Researcher: A tyrosine in a loop of the target, a DUF7000 family protein from Flavobacteriaceae, lies against one helix of a 90-residue minibinder.

The target sequence is: MQSETKREYIKQINYIKDLRSHFRKEYASDFIFGSLYQGTMDCSYFSLTTQELKKLKLKFVIIFNHELMRFEICLSGQNKNIRKNYWALFKDSNWSKYPLAKSIDNSLSIIDHTLAEQLDFDNEEKLTEQIEVESLKFINEIRGVLEH

The starting binder is: NDEEVDKIVDAIQDLFDNDDIFDEMLAEMERMSIRELREVLEKVIDLYEIILEGLENRDSDDEIDYYHVLHRLADLRDIIEEFIEEKKRQ

Predicted complex (target, then binder):
């Protein structure tokens, strides 16, 4: 018999798989998607990027934090130098739409946003709509800066 | 050298960041013989060791990408081992 904690984790993983499938199905022509990463205990995530941002070696990552029970999105880059360069670009600009990572040293994230907390897995359609709307808003704001 | 390891890390990240390529690779592995799967497994282990050695020659606090890629390779190793065990049961 599985413990209640293990059953909750399995439900969370199944939801994240469905969420990724939803994004991939609905936005296949807009984004290049990465494979799902199932973290051992910390986070599960998948990446998405545009062809234009891929040339800049940038991507977005939709993250589920298992410990904090929340969904997040971030702008990330291929390597430390890419992340530091774009972090500095946003820091030196008038950017204020979403918070910059407090320190870029040992951070995979350049810009962060919380997509959803106080999650209602009993209403997955509403949760997915919230994540989708907030994700696209975040993505479009950043694309507006980087793709013009 | 460190530049060559960086290129390997970049290439592995690219693989995991494009699921069309990754899924095609998994489909190919599902069709492989046990011998072919062991050859792929050996290459994955070799890549893991190259990156781990590169990490040991650096300040480990500064190379979060290397840790991330090592975790991805360990997951891929587990997937390949699972394919091998499944084929043994056929």
């Amino acid at each position: 018999m599985q413990s209640e904690t293990k059953r909750e984790y399995i439900k969370q993983i199944n939801y994240i798989k469905d969420l990724r499938s939803h994004f991939r199905k609905e936005y296949a022509s807009d984004f290049i998607f990465g494979s799902l990463y199932q973290g051992t205990m910390d986070c599960s995530y998948f990446s998405l990027t545009t062809q234009e941002l891929k040339k800049l070696k940038l991507k977005f990552v939709i993250i589920f934090n298992h410990e904090l029970m929340r969904f997040e999105i971030c702008l990330s880059g291929q390597n430390k130098n890419i992340r530091k360069n774009y972090w500095a670009l946003f820091k030196d600009s008038n950017w204020s739409k979403y918070p910059l990572a407090k320190s870029i040293d040992n951070s995979l994230s350049i810009i962060d946003h919380t997509l959803a907390e106080q999650l209602d897995f009993d209403n997955e359609e509403k949760l997915t709509e919230q994540i989708e709307v907030e994700s696209l808003k975040f993505i479009n704001e950043i694309r507006g800066v980087l793709e013009h | 050298n460190d530049e060559e390891v960086d290129k390997i890390v970049d290439a592995i990240q690219d693989l995991f960041d494009n699921d069309d390529i990754f899924d095609e690779m998994l489909a190919e592995m599902e069709r492989m013989s046990i011998r072919e799967l062991r050859e792929v497994l050996e290459k994955v282990i070799d890549l893991y060791e190259i990156i781990l050695e590169g990490l040991e020659n650096r300040d480990s606090d500064d190379e979060i990408d290397y840790y991330h890629v090592l975790h991805r390779l360990a997951d891929l190793r587990d997937i390949i081992e699972e394919f091998i065990e499944e084929k043994k049961r056929q």

Modeller: All structures and outcomes here are computational predictions, and none comes from an assay. Every edit is in the binder, and each mutant is compared with the parent sequence, the best design so far.

Researcher: What about Asn18 to Trp and Asp20 to Phe? Loop residue Asn18 rests against the target's Ile32, and Asp20, in helix 2, forms a salt bridge with its Arg24.

Modeller: The pair is computed to be strongly unfavorable. The binder shifts, Trp18 finds no lasting partner, and Phe20 lies against target residues including Phe33, Ser47 and Lys59. Accommodating that ring may displace the binder.

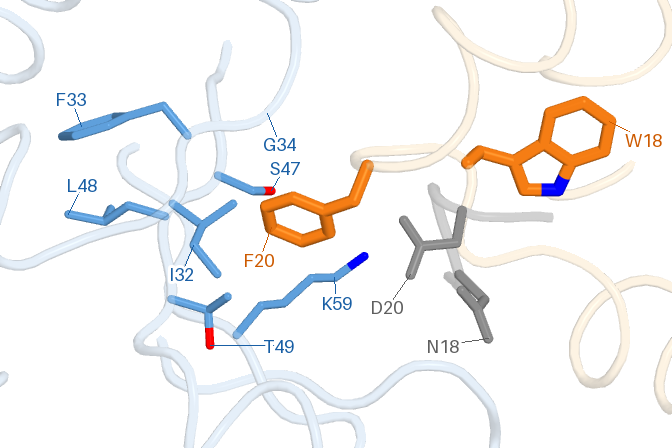
Asp20 to Phe and Asn18 to Trp near target Phe33, Ser47 and Lys59 in the mutant's pose, with old side chains gray, new ones orange and target residues blue. Throughout, dashed lines are the polar contacts of just the one model drawn; the text goes by what most predictions agree on, which may be fewer bonds.

Researcher: In helix 1, Asp10 and Gln13 hydrogen-bond with target Gln78. What do Asp10 to Arg and Gln13 to Met do?

Modeller: They are expected to reduce affinity greatly, and no reliable binding arrangement emerges. Methionine cannot replace glutamine's side-chain hydrogen bond, which may contribute.

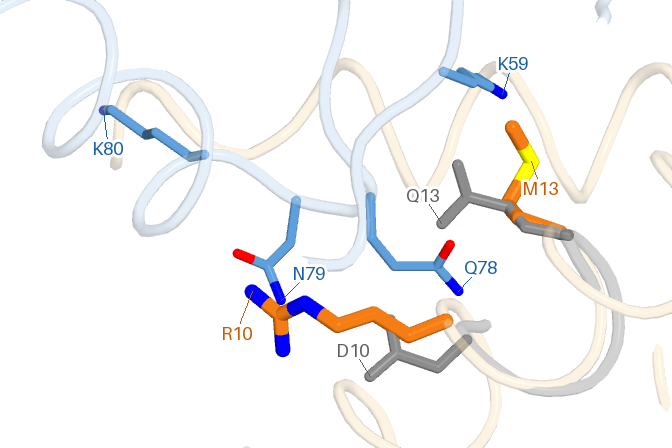
Asp10 to Arg and Gln13 to Met, overlaid on the parent pose near target Gln78 and Asn79.

Researcher: And Phe22 to Ser with Asp62 to Leu? Phe22 touches target Ser35, while loop residue Asp62 pairs with target Lys80.

Modeller: This mutant is computed to be very unfavorable. Its placement is uncertain, so lost packing and lost charge pairing are only possible causes.

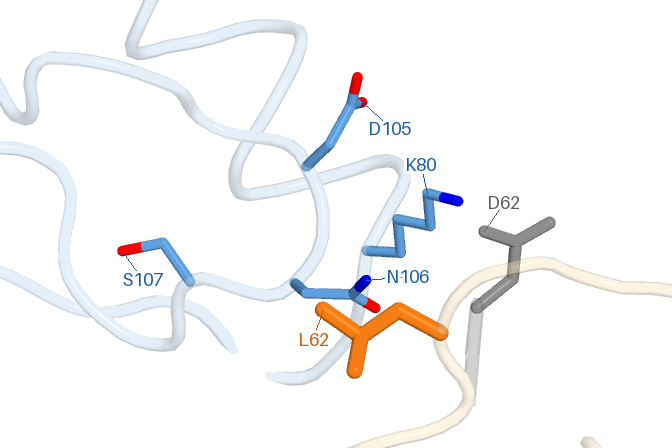
Asp62 to Leu, overlaid on the parent pose near target Lys80 and Asn106.

Researcher: Take Asp20 to Glu and Arg72 to Ala. Asp20 pairs with target Arg24; Arg72, in helix 4, bonds to the target's Ser35 backbone and leans on its loop tyrosine, Tyr37.

Modeller: These edits are expected to reduce affinity. The binder sits differently, and neither new residue keeps a stable contact. Alanine presumably cannot span the gap that arginine crosses.

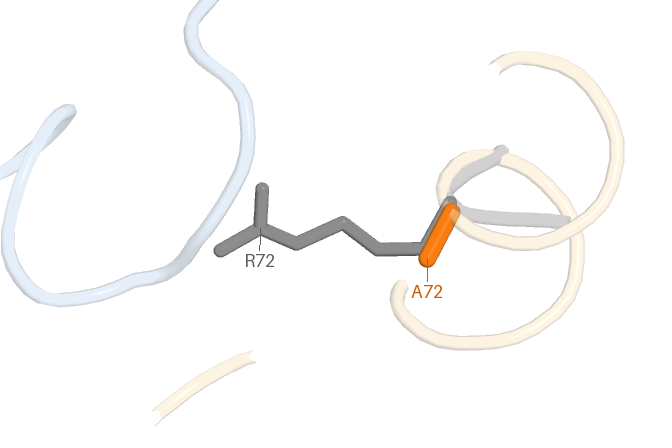
Arg72 to Ala, with the parent binder overlaid on the mutant's pose.

Researcher: How about Phe16 to Leu with Asp65 to Tyr? Phe16's backbone bonds to target Ser35, and Asp65 engages the target's Lys80 backbone and Arg83.

Modeller: The combination is computed to be highly unfavorable, with no dependable pose. Removing the negative charge beside Arg83 is one plausible cause.

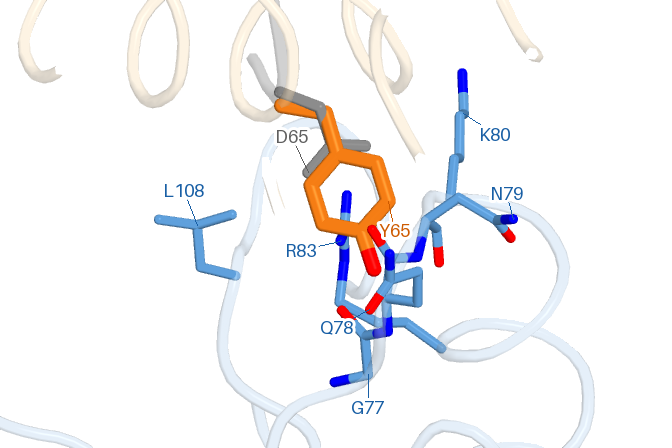
Asp65 to Tyr, overlaid on the parent pose near target Lys80 and Arg83.

Researcher: Binder Asp19 forms salt bridges with target Arg20 and Arg24, plus a backbone bond with Phe33. What if Asp19 to Ile accompanies Asp65 to Gly, opposite target Arg83?

Modeller: That is expected to reduce affinity sharply. The binder cannot be placed with confidence. Two acids facing arginines disappear, and glycine may also loosen helix 4.

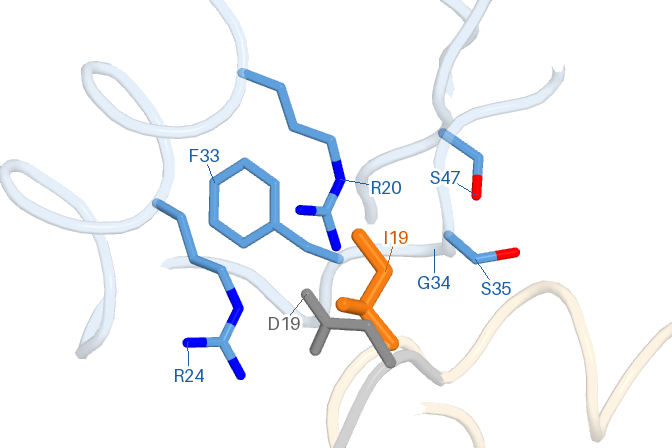
Asp19 to Ile, overlaid on the parent pose near target Arg20, Arg24 and Phe33.

Researcher: Binder Asp17 hydrogen-bonds to Ser47 and pairs with Lys59, both on target strands. What about Asp17 to Thr, with Asp19 to Glu at the arginine pair?

Modeller: Together they are computed to be strongly unfavorable, leaving the pose unresolved. Glutamate preserves charge, but threonine is neutral and probably serves Lys59 poorly.

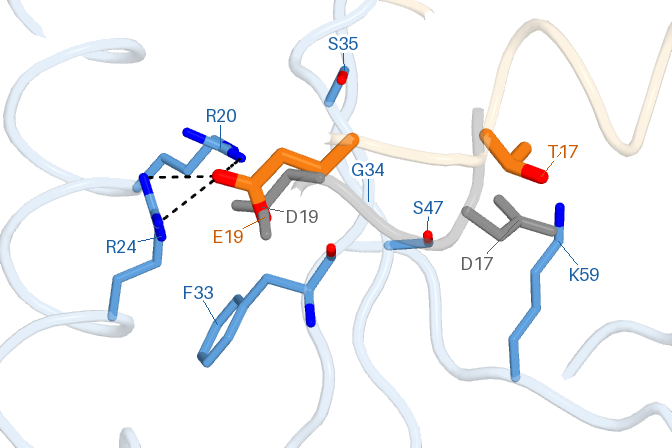
Asp17 to Thr and Asp19 to Glu, with target Arg20, Arg24, Ser47 and Lys59.

Researcher: In helix 4, His68 touches and hydrogen-bonds to target Tyr45, while Asp75 grazes Tyr37. How do His68 to Leu and Asp75 to Gln fare?

Modeller: They are expected to enhance affinity, and both enter the parent sequence. Leu68 nestles among target Tyr37, Tyr45 and Leu108, while Gln75 bonds to the target's Gln38 backbone. Leucine seems suited to that hydrophobic patch, though either edit could supply the gain.

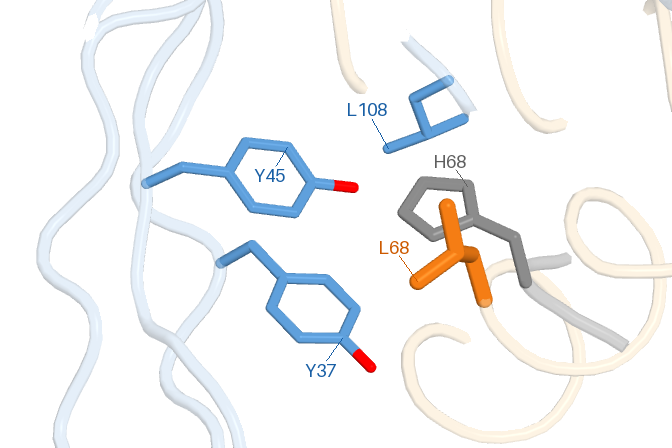
His68 to Leu, with target Tyr37, Tyr45 and Leu108.

Researcher: What of Asp10 to Glu and Phe22 to Asp? Asp10 now bonds to target Gln78 and Asn79, and Phe22 still meets Ser35.

Modeller: This mutant is computed to be very unfavorable and has no trustworthy pose. A charge replacing the aromatic ring may disrupt packing around helix 2.

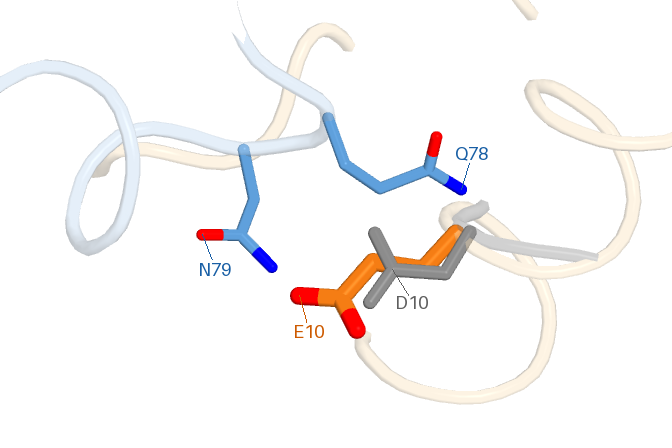
Asp10 to Glu, overlaid on the parent pose near target Gln78 and Asn79.

Researcher: And Asp17 to Phe with Gln75 to Asn? Asp17 holds target Ser47 and Lys59, and Gln75 reaches the Gln38 backbone.

Modeller: They are expected to reduce affinity substantially. In a shifted pose, Phe17 lies against target Lys59 and its neighbors, and Asn75 touches Tyr37. That packing apparently cannot repay the lost salt bridge and hydrogen bonds.

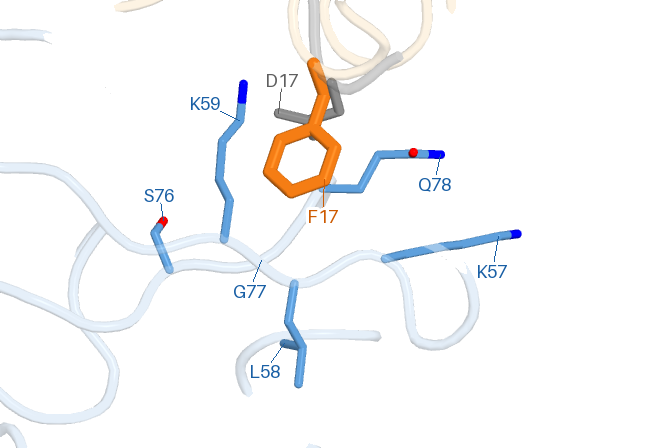
Asp17 to Phe near target Lys57, Lys59 and Gln78, with the parent binder overlaid on the mutant's pose.

Researcher: Suppose Phe16 to Leu comes with Asp19 to Glu. Phe16 bonds to target Ser35, and Asp19 to Arg20, Arg24 and Phe33.

Modeller: The pair is computed to be highly unfavorable, although all those bonds survive. Local contacts don't explain it; elsewhere, binder Leu68 loses target Tyr37 and binder Asp62 loses Lys80.

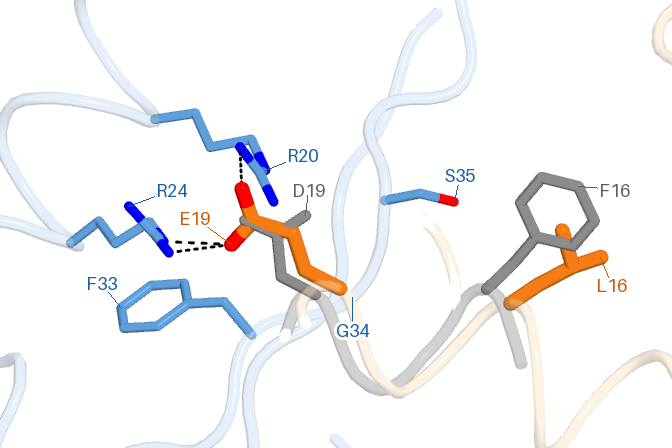
Phe16 to Leu and Asp19 to Glu, with target Arg20, Arg24, Phe33 and Ser35.

Researcher: What happens with Asp17 to Gln and Asp19 to Val, at the acids facing target Lys59 and the arginine pair?

Modeller: They are expected to reduce affinity greatly. No convincing pose appears, perhaps because this basic stretch of the target loses two partners at once.

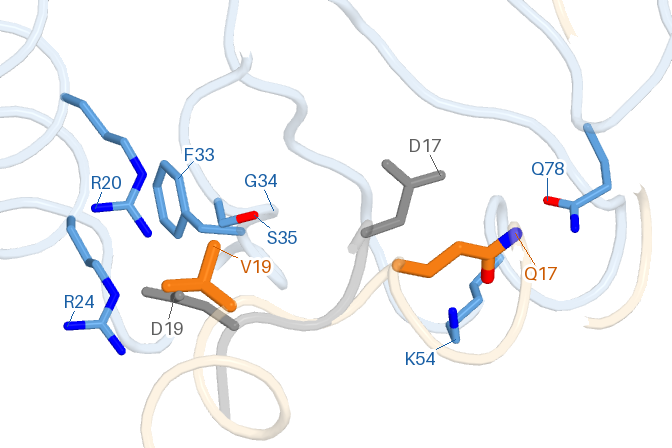
Asp17 to Gln and Asp19 to Val, overlaid on the parent pose near target Arg20, Arg24 and Ser35.

Researcher: Consider Asp19 to Ala, at those same arginines, with His71 to Pro. His71 touches target Tyr37 and bonds to the Gln38 backbone.

Modeller: This is computed to be favorable, and the parent sequence takes both edits. Ala19 gives up the salt bridges but keeps the backbone bond to target Phe33 and fits against Gly34; Pro71 rests on Tyr37. The contacts don't explain the gain, especially as proline usually strains a helix.

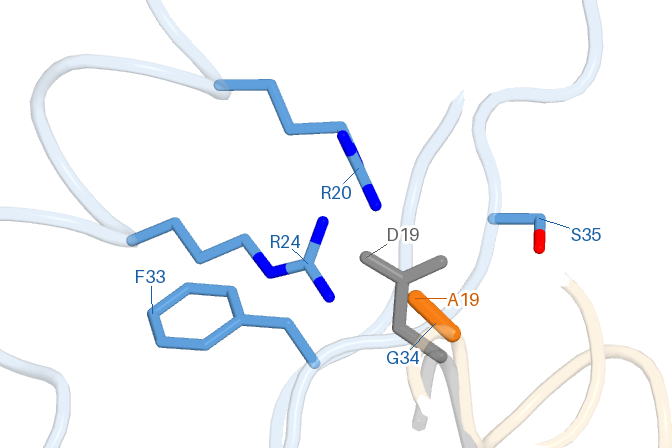
Asp19 to Ala, with target Arg20, Arg24, Phe33 and Gly34.

Researcher: What about Ile64 to Phe and Arg72 to His? Ile64 meets target Asn106 and Leu108; Arg72 touches Tyr37 and bonds to the Ser35 and Leu36 backbones.

Modeller: These edits are expected to reduce affinity. Phe64 adds contact with target Ser107, and His72 touches Tyr37 and Tyr45 but makes neither backbone bond, probably being too short.

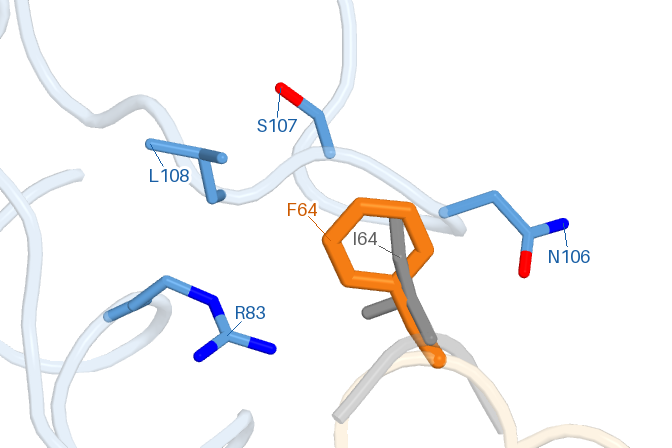
Ile64 to Phe, with target Asn106, Ser107 and Leu108.

Researcher: And Asp10 to Asn with Asp61 to Glu? Asp10's backbone bonds to target Gln78, while loop residue Asp61 has no regular partner.

Modeller: The pair is computed to be about neutral and is not kept. Asn10 sits against Gln78, and Glu61 only brushes target Asn106, suggesting both positions tolerate conservative edits.

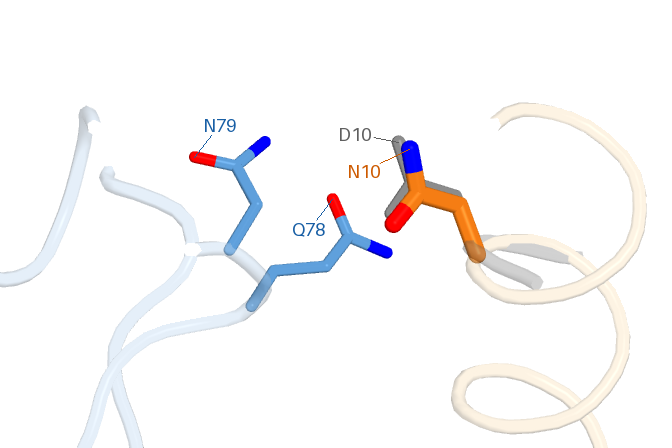
Asp10 to Asn, with target Gln78 and Asn79.

Researcher: How does Phe22 to Tyr, beside target Ser35, do with Ile64 to Phe, beside Asn106 and Leu108?

Modeller: Predicted affinity hardly moves, so the parent sequence stays. Tyr22 preserves the Ser35 contact, and Phe64 again reaches Ser107. Since Phe64 is tolerated here, Arg72 to His probably accounts for the earlier loss.

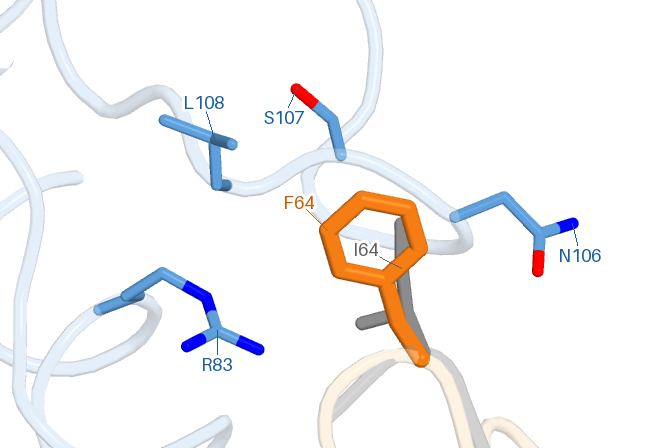
Ile64 to Phe, with target Arg83, Asn106, Ser107 and Leu108.

Researcher: What of Ala19 to Asp with Asp20 to Glu? Ala19 contacts target Phe33 and Gly34, and Asp20 pairs with Arg24.

Modeller: They are expected to leave affinity much the same, and neither is carried forward. Asp19 regains both salt bridges, but Glu20 only skims Arg24, and binder Asp23 loses its bridge to that arginine. The changes may cancel.

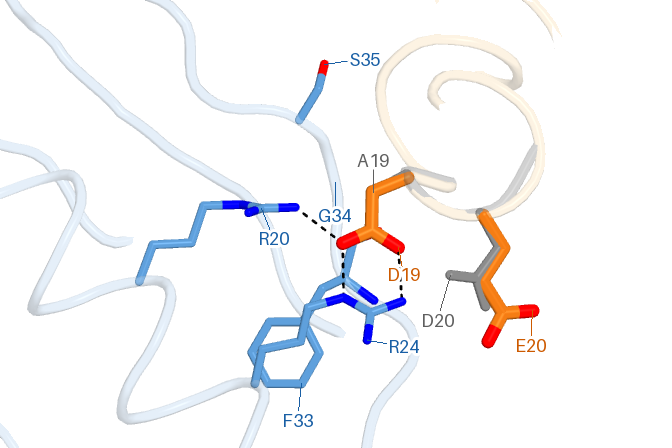
Ala19 to Asp and Asp20 to Glu, with target Arg20, Arg24 and Phe33.

Researcher: And Asp17 to Tyr with Asp62 to Thr? Asp17 engages target Ser47 and Lys59, whereas Asp62 now lacks a stable contact.

Modeller: This mutant is computed to be strongly unfavorable. Tyr17 touches both target residues without the hydrogen bond or salt bridge, and Thr62 grazes target Lys80 and Asn106. Losing Asp17's polar bonds is the likelier cause.

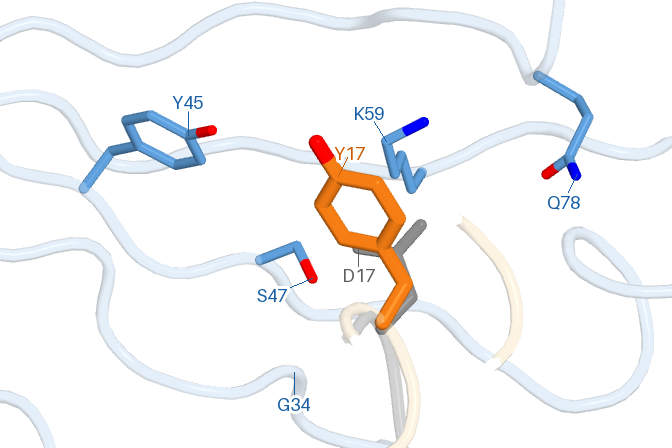
Asp17 to Tyr, with target Tyr45, Ser47 and Lys59.

Researcher: Which design is best overall?

Modeller: The one carrying Asp19 to Ala, His68 to Leu, His71 to Pro and Asp75 to Gln. Together these are expected to enhance affinity greatly over the start, and the interface is predicted with confidence.

Its sequence is: NDEEVDKIVDAIQDLFDNADIFDEMLAEMERMSIRELREVLEKVIDLYEIILEGLENRDSDDEIDYYLVLPRLAQLRDIIEEFIEEKKRQ

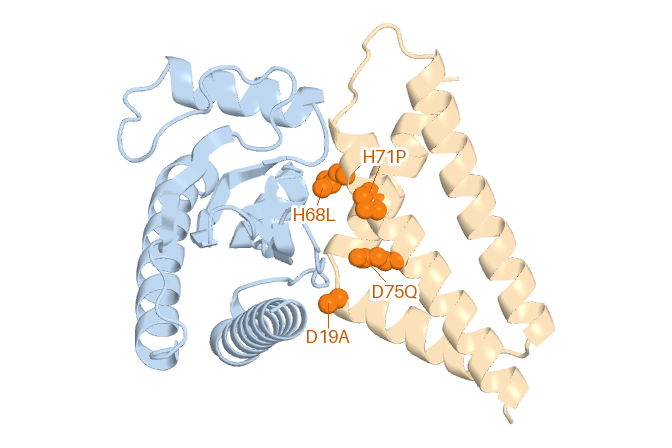
The final complex, with the target pale blue, the binder pale orange and side chains that differ from the start as orange spheres.

Researcher: What does this target want from a binder?

Modeller: The edits come in pairs, so individual roles are inferred. The predictions favor a short acid at binder position 17 for target Ser47 and Lys59, and arginine at 72 to reach the target's Ser35 and Leu36 backbones. They also favor leucine at 68 against target Tyr45 and Leu108, together with glutamine at 75 for the Gln38 backbone.

Along the target's loop around Ser35, they support keeping binder Phe16 and an aromatic ring at 22. Position 19 bonds through its backbone, and alanine suffices there alongside Pro71. Acids at 20, 23 and 65 complement target Arg24 and Arg83.

They argue against replacing Asp17 or Asp65, shortening Arg72, putting small polar residues at 22, or adding bulky rings at both 18 and 20. Extra packing does not appear to compensate for losing a well-placed polar bond.